# Editing a minibinder against mannose-1-phosphate guanylyltransferase

Target, mannose-1-phosphate guanylyltransferase: MQHAVIMAGGSGTRLWPLSRSARPKQLLDVVADGDAGAHSLLAEAFTRLQAVLPAERIWVCTAARYAAAVRAALPELRPDRLVLEPVARDTANAVGLAAALVADVDPDAELAVVSADHVIRPVERFAAALRTAYDVLAVRPTALVTLGVTPTSPATGFGYVQKGAPTEVAGAAEAASFREKPDRATAEAYLASGEYLWNSGMFVWRAATVLTALAEHLPESAAGLDRIVAAPAGPARDAVLAEVFPTLPKISVDYAVLEPAAAEPGRVVVVDLDVDWLDVGSWPALAHTLTTDPAGNATRGLTVLLDSSGNVVLSDDPEHLVALVGVRDSVVVHTADVTMVCPVTDAERVKQLLAAVEERSGPRFS

Starting binder: SRKEAFLEDFEEAFEIFASRLEAAEEELDNDDDKDDEDREENREDYEEFLEFFAAFLETSAEEYEELA

This is the structural model for those sequences.
């Protein structure tokens, strides 16, 4: 059967001070939806998958501290489809745990691994690409399928996947090469060639393929996961999970599984995902979810801007006015307890700023 | 009975959780020789594990009541 898991364990510290240790970015109500108002990135990811899958085949993997908020955000999520990590052990073990639990319910599961922090439109093109990825697994059962986004700019912040030989499935090609974060000249050449796609970080593969790859490359993790699923669901399994998962090595699924797979000819397949794709990882990226004025200011909350352009201005306090005059290309974020201002070009340094705040003032504002 | 079997499984699980918490607390106490990054990781692990244990207790109570 076709399944999907939404990986929702990230904290999103680069969206501080809107994101906090108790409220990660995927749970912030930052996505505007016409009649319905704002909703979370997680809720949008779940709804998007429902274009292809029934709710009982959609899983969420997250930290236990977020469990109540996830259930509240996703009333259709079955309780036994919420996968809680006892501690953080990076993506190989998180994806491995999800794959093991899915395979325990359905040994023939075809599993999509998606992120909770993307905005993807239109949903119909995502649904078509996801169905194509599942079709690839029908003819190539051991393939690792990635969704490659059609580039719209010479972005240097993303990985690129070069399309190689076509497969038996229309819209799916073997991946010829991968290039992480190329320089601008290279990115411009990639865009002009029409042969490259942005690596979305979303994957589709059989759950059994994931577990086999883990057994080969991470035998300690594979053995631990086997012990976990061998225990009956309920208290016994929770106890084995609590005992075993903290002992597993910290390593990403990209390093442990995807890089070795890329070295095998024809193992990795890329499916074209021709959508508006936004990886919400920084304030300039989040700005694309906000209302934009003619001067290029992206705003939310009670704001007044005079002679100002190219700004990202967000307040979560409806009784607090944020007023700008003569300000350009800046991020201004106001919350109940923090006001943060930085140039748009320094937005990735917000993580460093948070560390300095913690050092000076402790965790009060984290 | 089904409730009795559940309680036996729960008690065994609770002992495993308590043992893991005790080990994690010992790691926090023994981190005087570790650098600041390792100390922060141990604290984060401990805090995450406490939240997982709280979720385990809540889920177990709900499941026990449903066996009635």
């Amino acid at each position: 059967m076709q399944h999907a898991v939404i990986m929702a364990g990230g904290s999103g510290t680069r969206l501080w001070p809107l994101s906090r240790s108790a409220r990660p970015k995927q749970l912030l109500d930052v996505v505007a939806d016409g009649d319905a108002g704002a909703h979370s990135l997680l809720a949008e990811a779940f709804t998007r998958l429902q274009a292809v899958l029934p709710a009982e085949r959609i899983w969420v993997c997250t930290a236990a501290r977020y469990a109540a908020a996830v259930r509240a955000a996703l009333p259709e999520l079955r309780p036994d489809r919420l996968v809680l990590e006892p501690v953080a052990r990076d993506t190989a073990n998180a994806v491995g745990l999800a794959a093991a639990l899915v395979a325990d319910v359905d040994p023939d599961a075809e599993l999509a691994v998606v992120s909770a922090d993307h905005v993807i439109r239109p949903v119909e093109r995502f649904a078509a690409a996801l169905r194509t990825a599942y079709d690839v697994l029908a003819v190539r059962p051991t393939a690792l399928v990635t969704l490659g986004v059609t580039p719209t700019s010479p972005a240097t912040g993303f990985g690129y996947v070069q399309k190689g030989a076509p497969t038996e499935v229309a819209g799916a090609a073997e991946a010829a090469s991968f290039r992480e974060k190329p320089d601008r000249a290279t990115a411009e050449a990639y865009l002009a060639s029409g042969e490259y796609l942005w690596n979305s970080g979303m994957f589709v593969w059989r759950a059994a393929t994931v577990l086999t790859a883990l057994a080969e490359h991470l035998p300690e993790s594979a053995a631990g996961l086997d012990r976990i699923v061998a225990a009956p669901a309920g208290p016994a399994r929770d106890a084995v999970l609590a005992e075993v998962f903290p002992t597993l090595p910290k390593i990403s699924v990209d390093y442990a599984v995807l890089e070795p797979a890329a070295a095998e000819p024809g193992r990795v397949v890329v499916v074209d995902l021709d959508v508006d794709w936004l990886d919400v990882g920084s304030w300039p990226a989040l700005a694309h979810t906000l209302t934009t004025d003619p001067a290029g200011n992206a705003t939310r909350g009670l704001t007044v801007l005079l002679d100002s352009s190219g700004n990202v201005v967000l307040s979560d306090d409806p009784e607090h006015l944020v007023a700008l005059v003569g300000v350009r290309d800046s991020v201004v974020v106001h919350t109940a307890d923090v006001t943060m201002v930085c140039p748009v070009t320094d937005a990735e340094r917000v993580k460093q700023l948070l560390a300095a705040v913690e050092e000076r003032s402790g965790p009060r504002f984290s | 009975s089904r409730k009795e079997a559940f309680l036996e499984d729960f008690e065994e699980a609770f002992e495993i959780f308590a043992s893991r918490l005790e080990a994690a607390e010992e790691e926090l106490d023994n981190d005087d020789d570790k650098d600041d990054e390792d100390r922060e990781e141990n604290r984060e692990d401990y805090e995450e594990f406490l939240e997982f244990f709280a979720a385990f207790l809540e889920t177990s109570a709900e499941e026990y009541e449903e066996l009635a």

All structures and binding outcomes here are computed predictions, not measurements.

## Glu48Val

My guess from the prediction is that Glu48Val weakens binding. Glu48, on the binder's second helix, forms a salt bridge with target Arg65, and valine has no charge to offer in its place. The mutant cannot be placed reliably on the target, so blaming the lost bridge is an inference. The starting design remains the incumbent, the best so far.

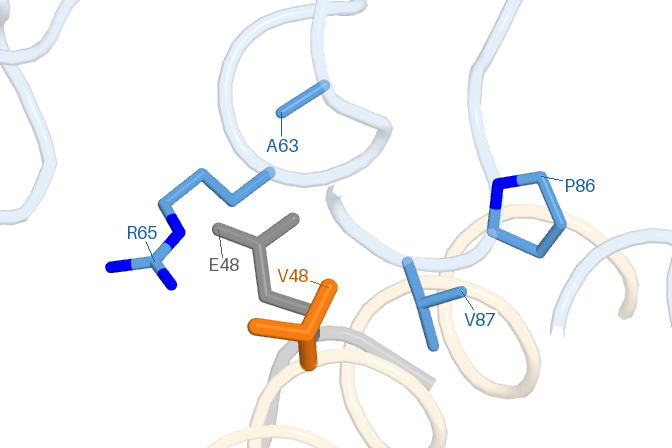
Glu48Val near target Ala63, Arg65, Pro86 and Val87, with the old side chain gray, the new one orange and target residues blue. In every panel, a dashed line is a polar contact in that particular model; only those that persist from model to model count as bonds in the text.

## Asp9Glu + Glu48Asp

With Asp9Glu + Glu48Asp in place, the binder is predicted to outbind the incumbent. On the first helix, Asp9 only grazes target Pro235, whereas the longer Glu9 rests against Pro235 and Ala236 and hydrogen-bonds to the Ala236 backbone. Asp48 keeps the salt bridge to target Arg65 and adds contact with Val87. Either edit could be responsible, and both are carried forward.

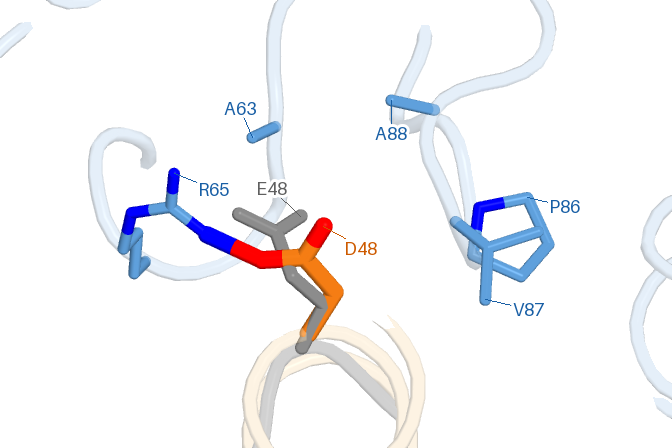
Glu48Asp beside target Arg65, Pro86, Val87 and Ala88.

## Phe10Asn + Arg20Glu + Glu51Lys

In this mutant, predicted binding is far weaker than in the incumbent. Beforehand, binder Phe10 brushes target Pro235, Arg20 lies against Glu243 and Pro246, and Glu51 meets Ala64 and Arg65. The two charge reversals would put like charges beside target Glu243 and Arg65. Repulsion is plausible, but with three edits and no dependable bound structure, the cause stays open. None is kept.

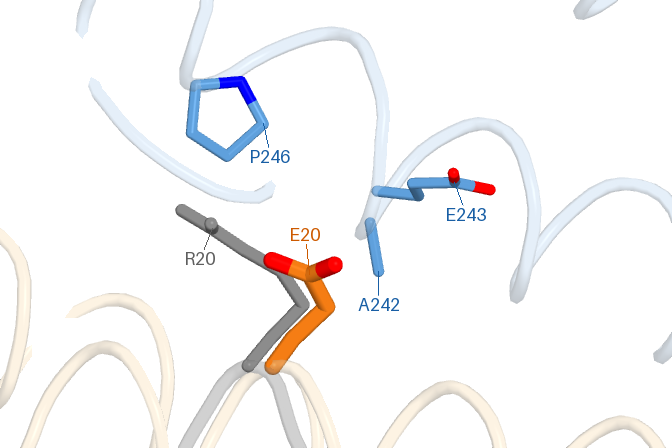
Arg20Glu with target Ala242, Glu243 and Pro246.

## Ser19Arg

Ser19Arg leaves the binder's predicted hold on the target tighter than the incumbent's. Neither residue at this first-helix position makes a lasting target contact here, so the contacts do not explain the gain. A positive charge may suit this very acidic binder, and arginine generally favors a helix more than serine does. Arg19 joins the incumbent.

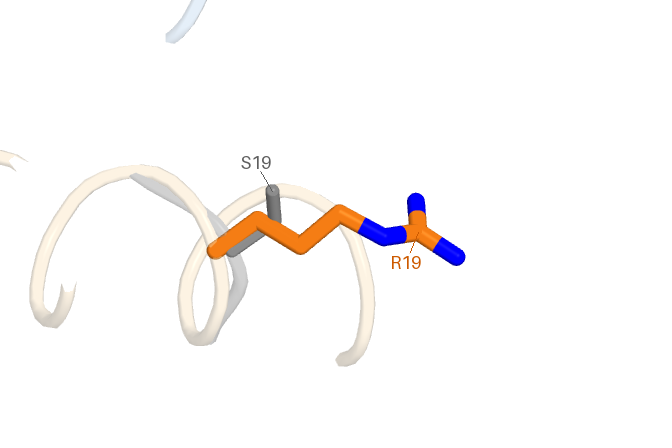
Ser19Arg, with no target residue near enough to draw.

## Phe52Trp

When Phe52Trp is introduced into the incumbent, predicted binding is greatly weakened. Phe52, on the second helix, nestles among target Ala64, Leu84, Pro86, Leu241 and Ala242. The mutant has no trustworthy placement, which suggests that this nonpolar pocket accommodates the larger indole poorly. Phe52 stays.

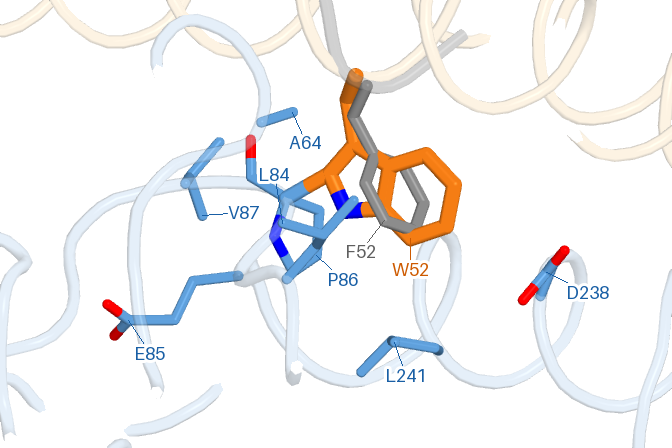
Phe52Trp among target Ala64, Leu84, Pro86, Asp238 and Leu241.

## Phe52Ile

Going by the prediction, I expect Phe52Ile to weaken binding sharply. No reliable complex emerges to show what becomes of Phe52's pocket contacts. Isoleucine is hydrophobic too, but smaller and branched, so the pocket probably selects for the shape of a flat phenyl ring. The incumbent stands.

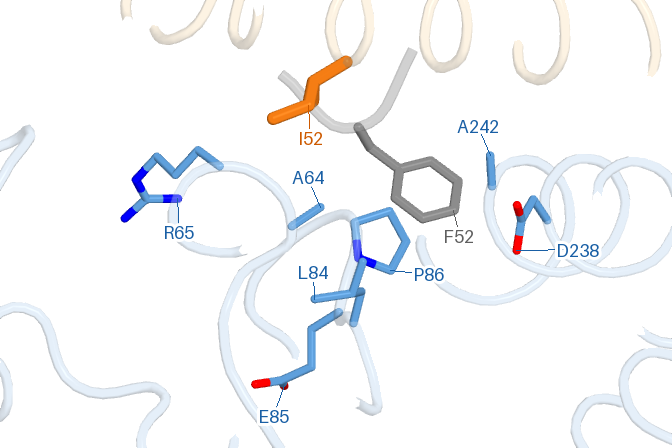
Phe52Ile among target Ala64, Leu84, Pro86 and Ala242.

## Phe17Lys + Asp48Glu + Glu58Asp

With these edits in place, the binder is predicted to fall far short of the incumbent, and its position on the target becomes uncertain. Binder Phe17 ordinarily covers target Asp238, Ala239 and Ala242, and lysine trades that ring for a flexible, charged chain. Asp48Glu restores a residue that can also pair with target Arg65, while Glu58 has no stable target contact. Losing Phe17 is thus the likeliest cause, though it is not tested alone. All three edits are dropped.

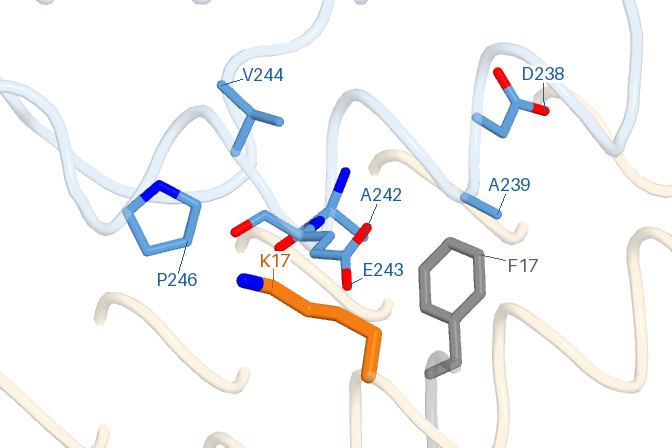
Phe17Lys, overlaid on the earlier design's pose, near target Asp238, Ala239, Ala242 and Glu243.

## Ile16Val + Leu50Ala

In the Ile16Val + Leu50Ala mutant, modelled binding is stronger than in the incumbent. Val16, on the first helix, touches target Ala239 and Glu243 just as isoleucine does, and position 50, on the second, has no regular target partner before or after. Binder Phe17 even loses its contact with Ala239. The contacts do not account for the improvement, but both edits are kept.

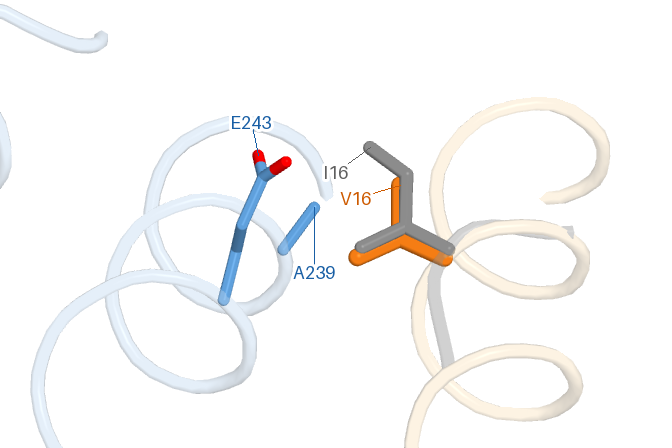
Ile16Val beside target Ala239 and Glu243.

## Arg20Val + Leu28Tyr + Ala55Val

Together, these edits leave the predicted grip on the target tighter than the incumbent's. Binder Ala55 scarcely reaches target Ala64 and Leu84, whereas Val55 sits against both, plausibly extending the nonpolar patch around Phe52. Val20 retains arginine's contact with target Glu243 but gives up Pro246, and neither residue at position 28 engages the target consistently. The credit cannot be divided, and all three enter the incumbent.

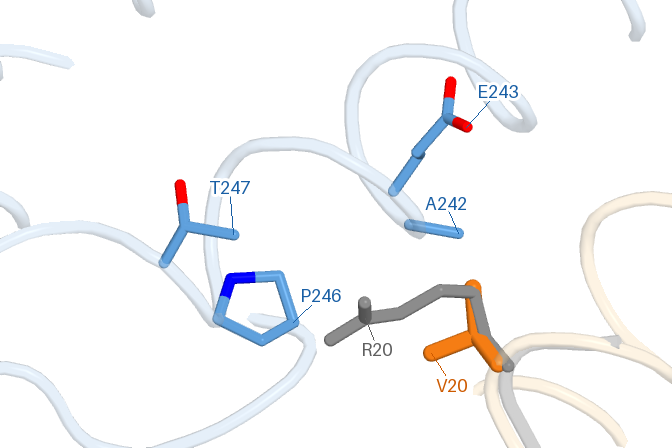
Arg20Val with target Ala242, Glu243, Pro246 and Thr247.

## Phe52Trp alongside Val55

When Phe52Trp is introduced into this newer incumbent, computed binding is severely weakened. This time the bound mutant can be inspected: Trp52 keeps most of the pocket contacts but exchanges target Leu84 for Asp238. Binder Val55 also loses Leu84, and Phe49 loses both its packing and its backbone hydrogen bond with target Pro86.

New contacts, from Phe49 to target Val87 and Pro246 and from Val20 to Ala242, do not compensate. The bulkier ring seems to shift how the binder sits, and the edit is discarded.

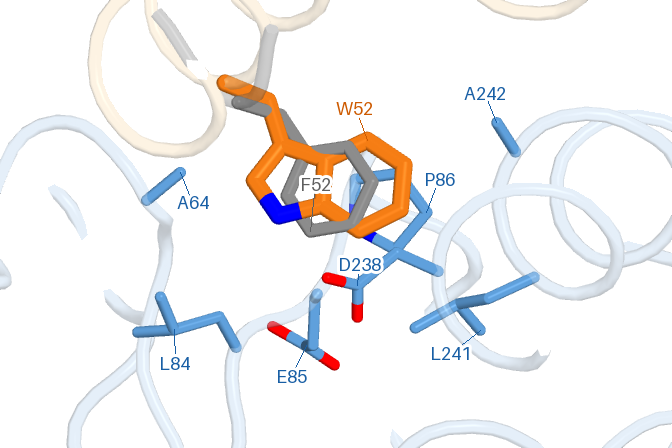
Phe52Trp with target Ala64, Leu84, Pro86, Asp238, Leu241 and Ala242.

## Phe14Tyr + Asp33Gly

My reading of the prediction is that Phe14Tyr + Asp33Gly leaves binding about the same. Position 14 is on the binder's first helix and position 33 is in its loop. Neither holds a target contact before or after, which may be why an added hydroxyl and a lost charge matter little. The incumbent is retained.

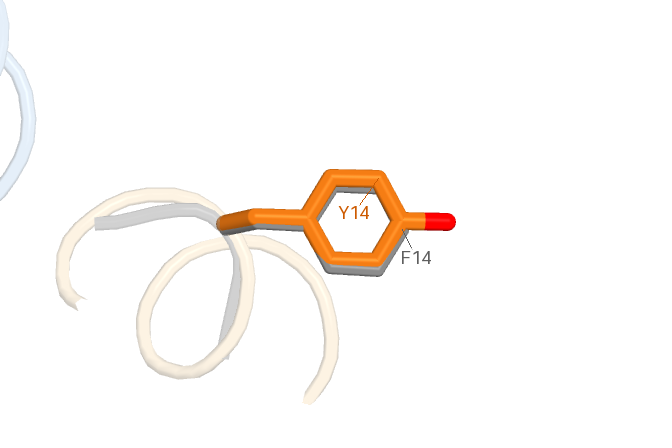
Phe14Tyr, with no target residue within drawing range.

## Lys34Leu + Phe52Trp + Glu63Ile

With these three edits, the binder is predicted to underperform the incumbent by a wide margin. Binder positions 34, in the loop, and 63, on the second helix, lack persistent target contacts in either form. Trp52 again swaps target Leu84 for Asp238. Since that edit is costly alone, it probably explains this loss. None of the three is adopted.

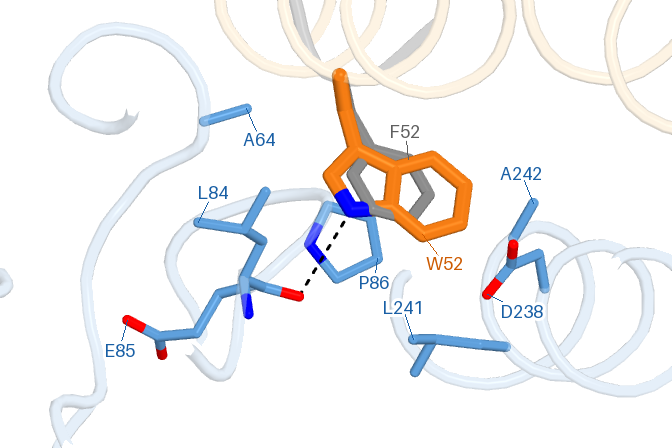
Phe52Trp surrounded by target Ala64, Leu84, Pro86, Asp238 and Ala242.

## Glu51Asp

In the Glu51Asp mutant, predicted binding is about as strong as in the incumbent. Glu51, on the second helix, leans against target Arg65, and the shorter Asp51 keeps that contact while adding a salt bridge. An extra ion pair need not help, perhaps because water competes for the charges or because binder Asp48 already pairs with this arginine. Glu51 stays.

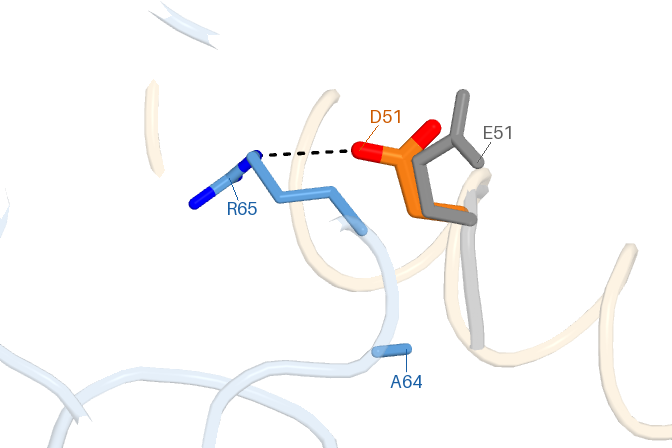
Glu51Asp next to target Ala64 and Arg65.

## Asp32Gly + Phe52Trp

Asp32Gly + Phe52Trp leaves the modelled hold far looser than the incumbent's. Loop position 32 has no settled target contact with either residue. Trp52 gains target Asp238 and loses Leu84, Val55 also parts from Leu84, and the backbone hydrogen bond from binder Phe49 to target Pro86 disappears. Any flexibility that glycine adds apparently fails to offset the larger ring, and both edits are rejected.

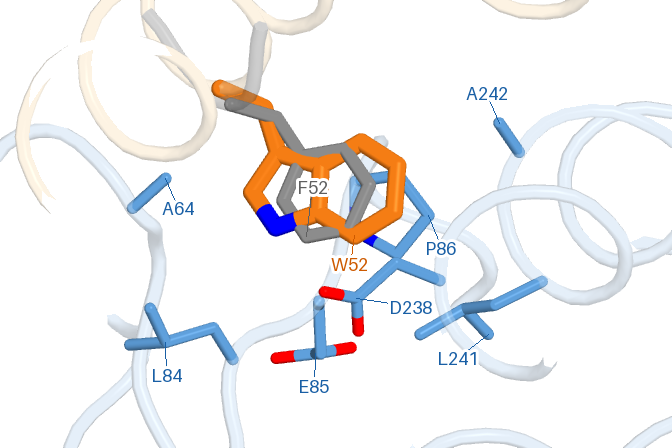
Phe52Trp near target Leu84, Glu85, Pro86, Asp238 and Leu241.

## Leu21Tyr + Glu51Asp + Phe52Trp

When these edits are introduced into the incumbent, predicted binding is much weakened. Position 21, on the first helix, has no sustained target contact either way, and Asp51 touches target Arg65 without a salt bridge. Trp52 adds target Asp238 while keeping Leu84, so losing Leu84 cannot be the whole explanation for tryptophan's cost.

Elsewhere, binder Phe49 loses its hydrogen bond to target Pro86, and target Glu243 loses both its contact with Val16 and a salt bridge that Arg19 makes in the incumbent. A poor fit at position 52 may therefore disturb both helices. The incumbent is unchanged.

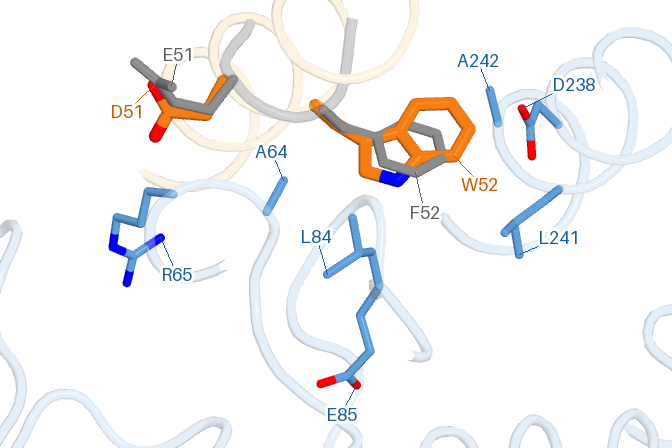
Phe52Trp and Glu51Asp with target Ala64, Arg65, Leu84, Asp238 and Leu241.

## What this target wants from a binder

The best design overall carries Asp9Glu + Ile16Val + Ser19Arg + Arg20Val + Leu28Tyr + Glu48Asp + Leu50Ala + Ala55Val. It is predicted to bind far better than the start, through a confidently modelled interface.

Final binder: SRKEAFLEEFEEAFEVFARVLEAAEEEYDNDDDKDDEDREENREDYEDFAEFFAVFLETSAEEYEELA

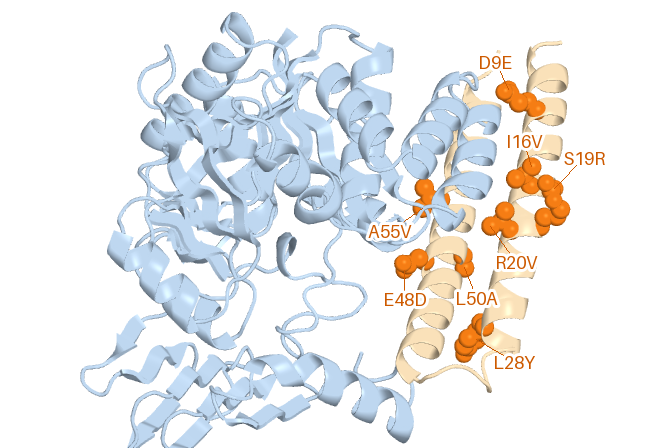
The whole final complex, with the target pale blue, the binder pale orange and side chains that differ from the start as orange spheres.

The predictions favor a nonpolar center built on binder Phe52, seated among target Ala64, Leu84, Pro86, Leu241 and Ala242. Beside it, Val55 supplies compact hydrophobic packing, and Phe49 both packs and hydrogen-bonds with target Pro86. Binder Phe6, Ala13, Val16, Phe17, Val20 and Phe56 line the target helix from Pro235 to Glu243, although none is tested individually.

Around that center, the favored designs offer complementary charges: binder Asp48 to target Arg65, Asp45 to Arg89, Glu41 to Lys250, and Arg19 to Glu243. An acid at position 48 and arginine at 19 have support from single edits, while Glu9, against target Pro235, is favored jointly with Asp48.

The predictions argue against removing the acid at 48 and, less directly, against placing like charges opposite target Arg65 and Glu243 or lysine at binder position 17. Above all, they favor keeping phenylalanine at 52, where both the larger tryptophan and the smaller, branched isoleucine carry a large predicted cost.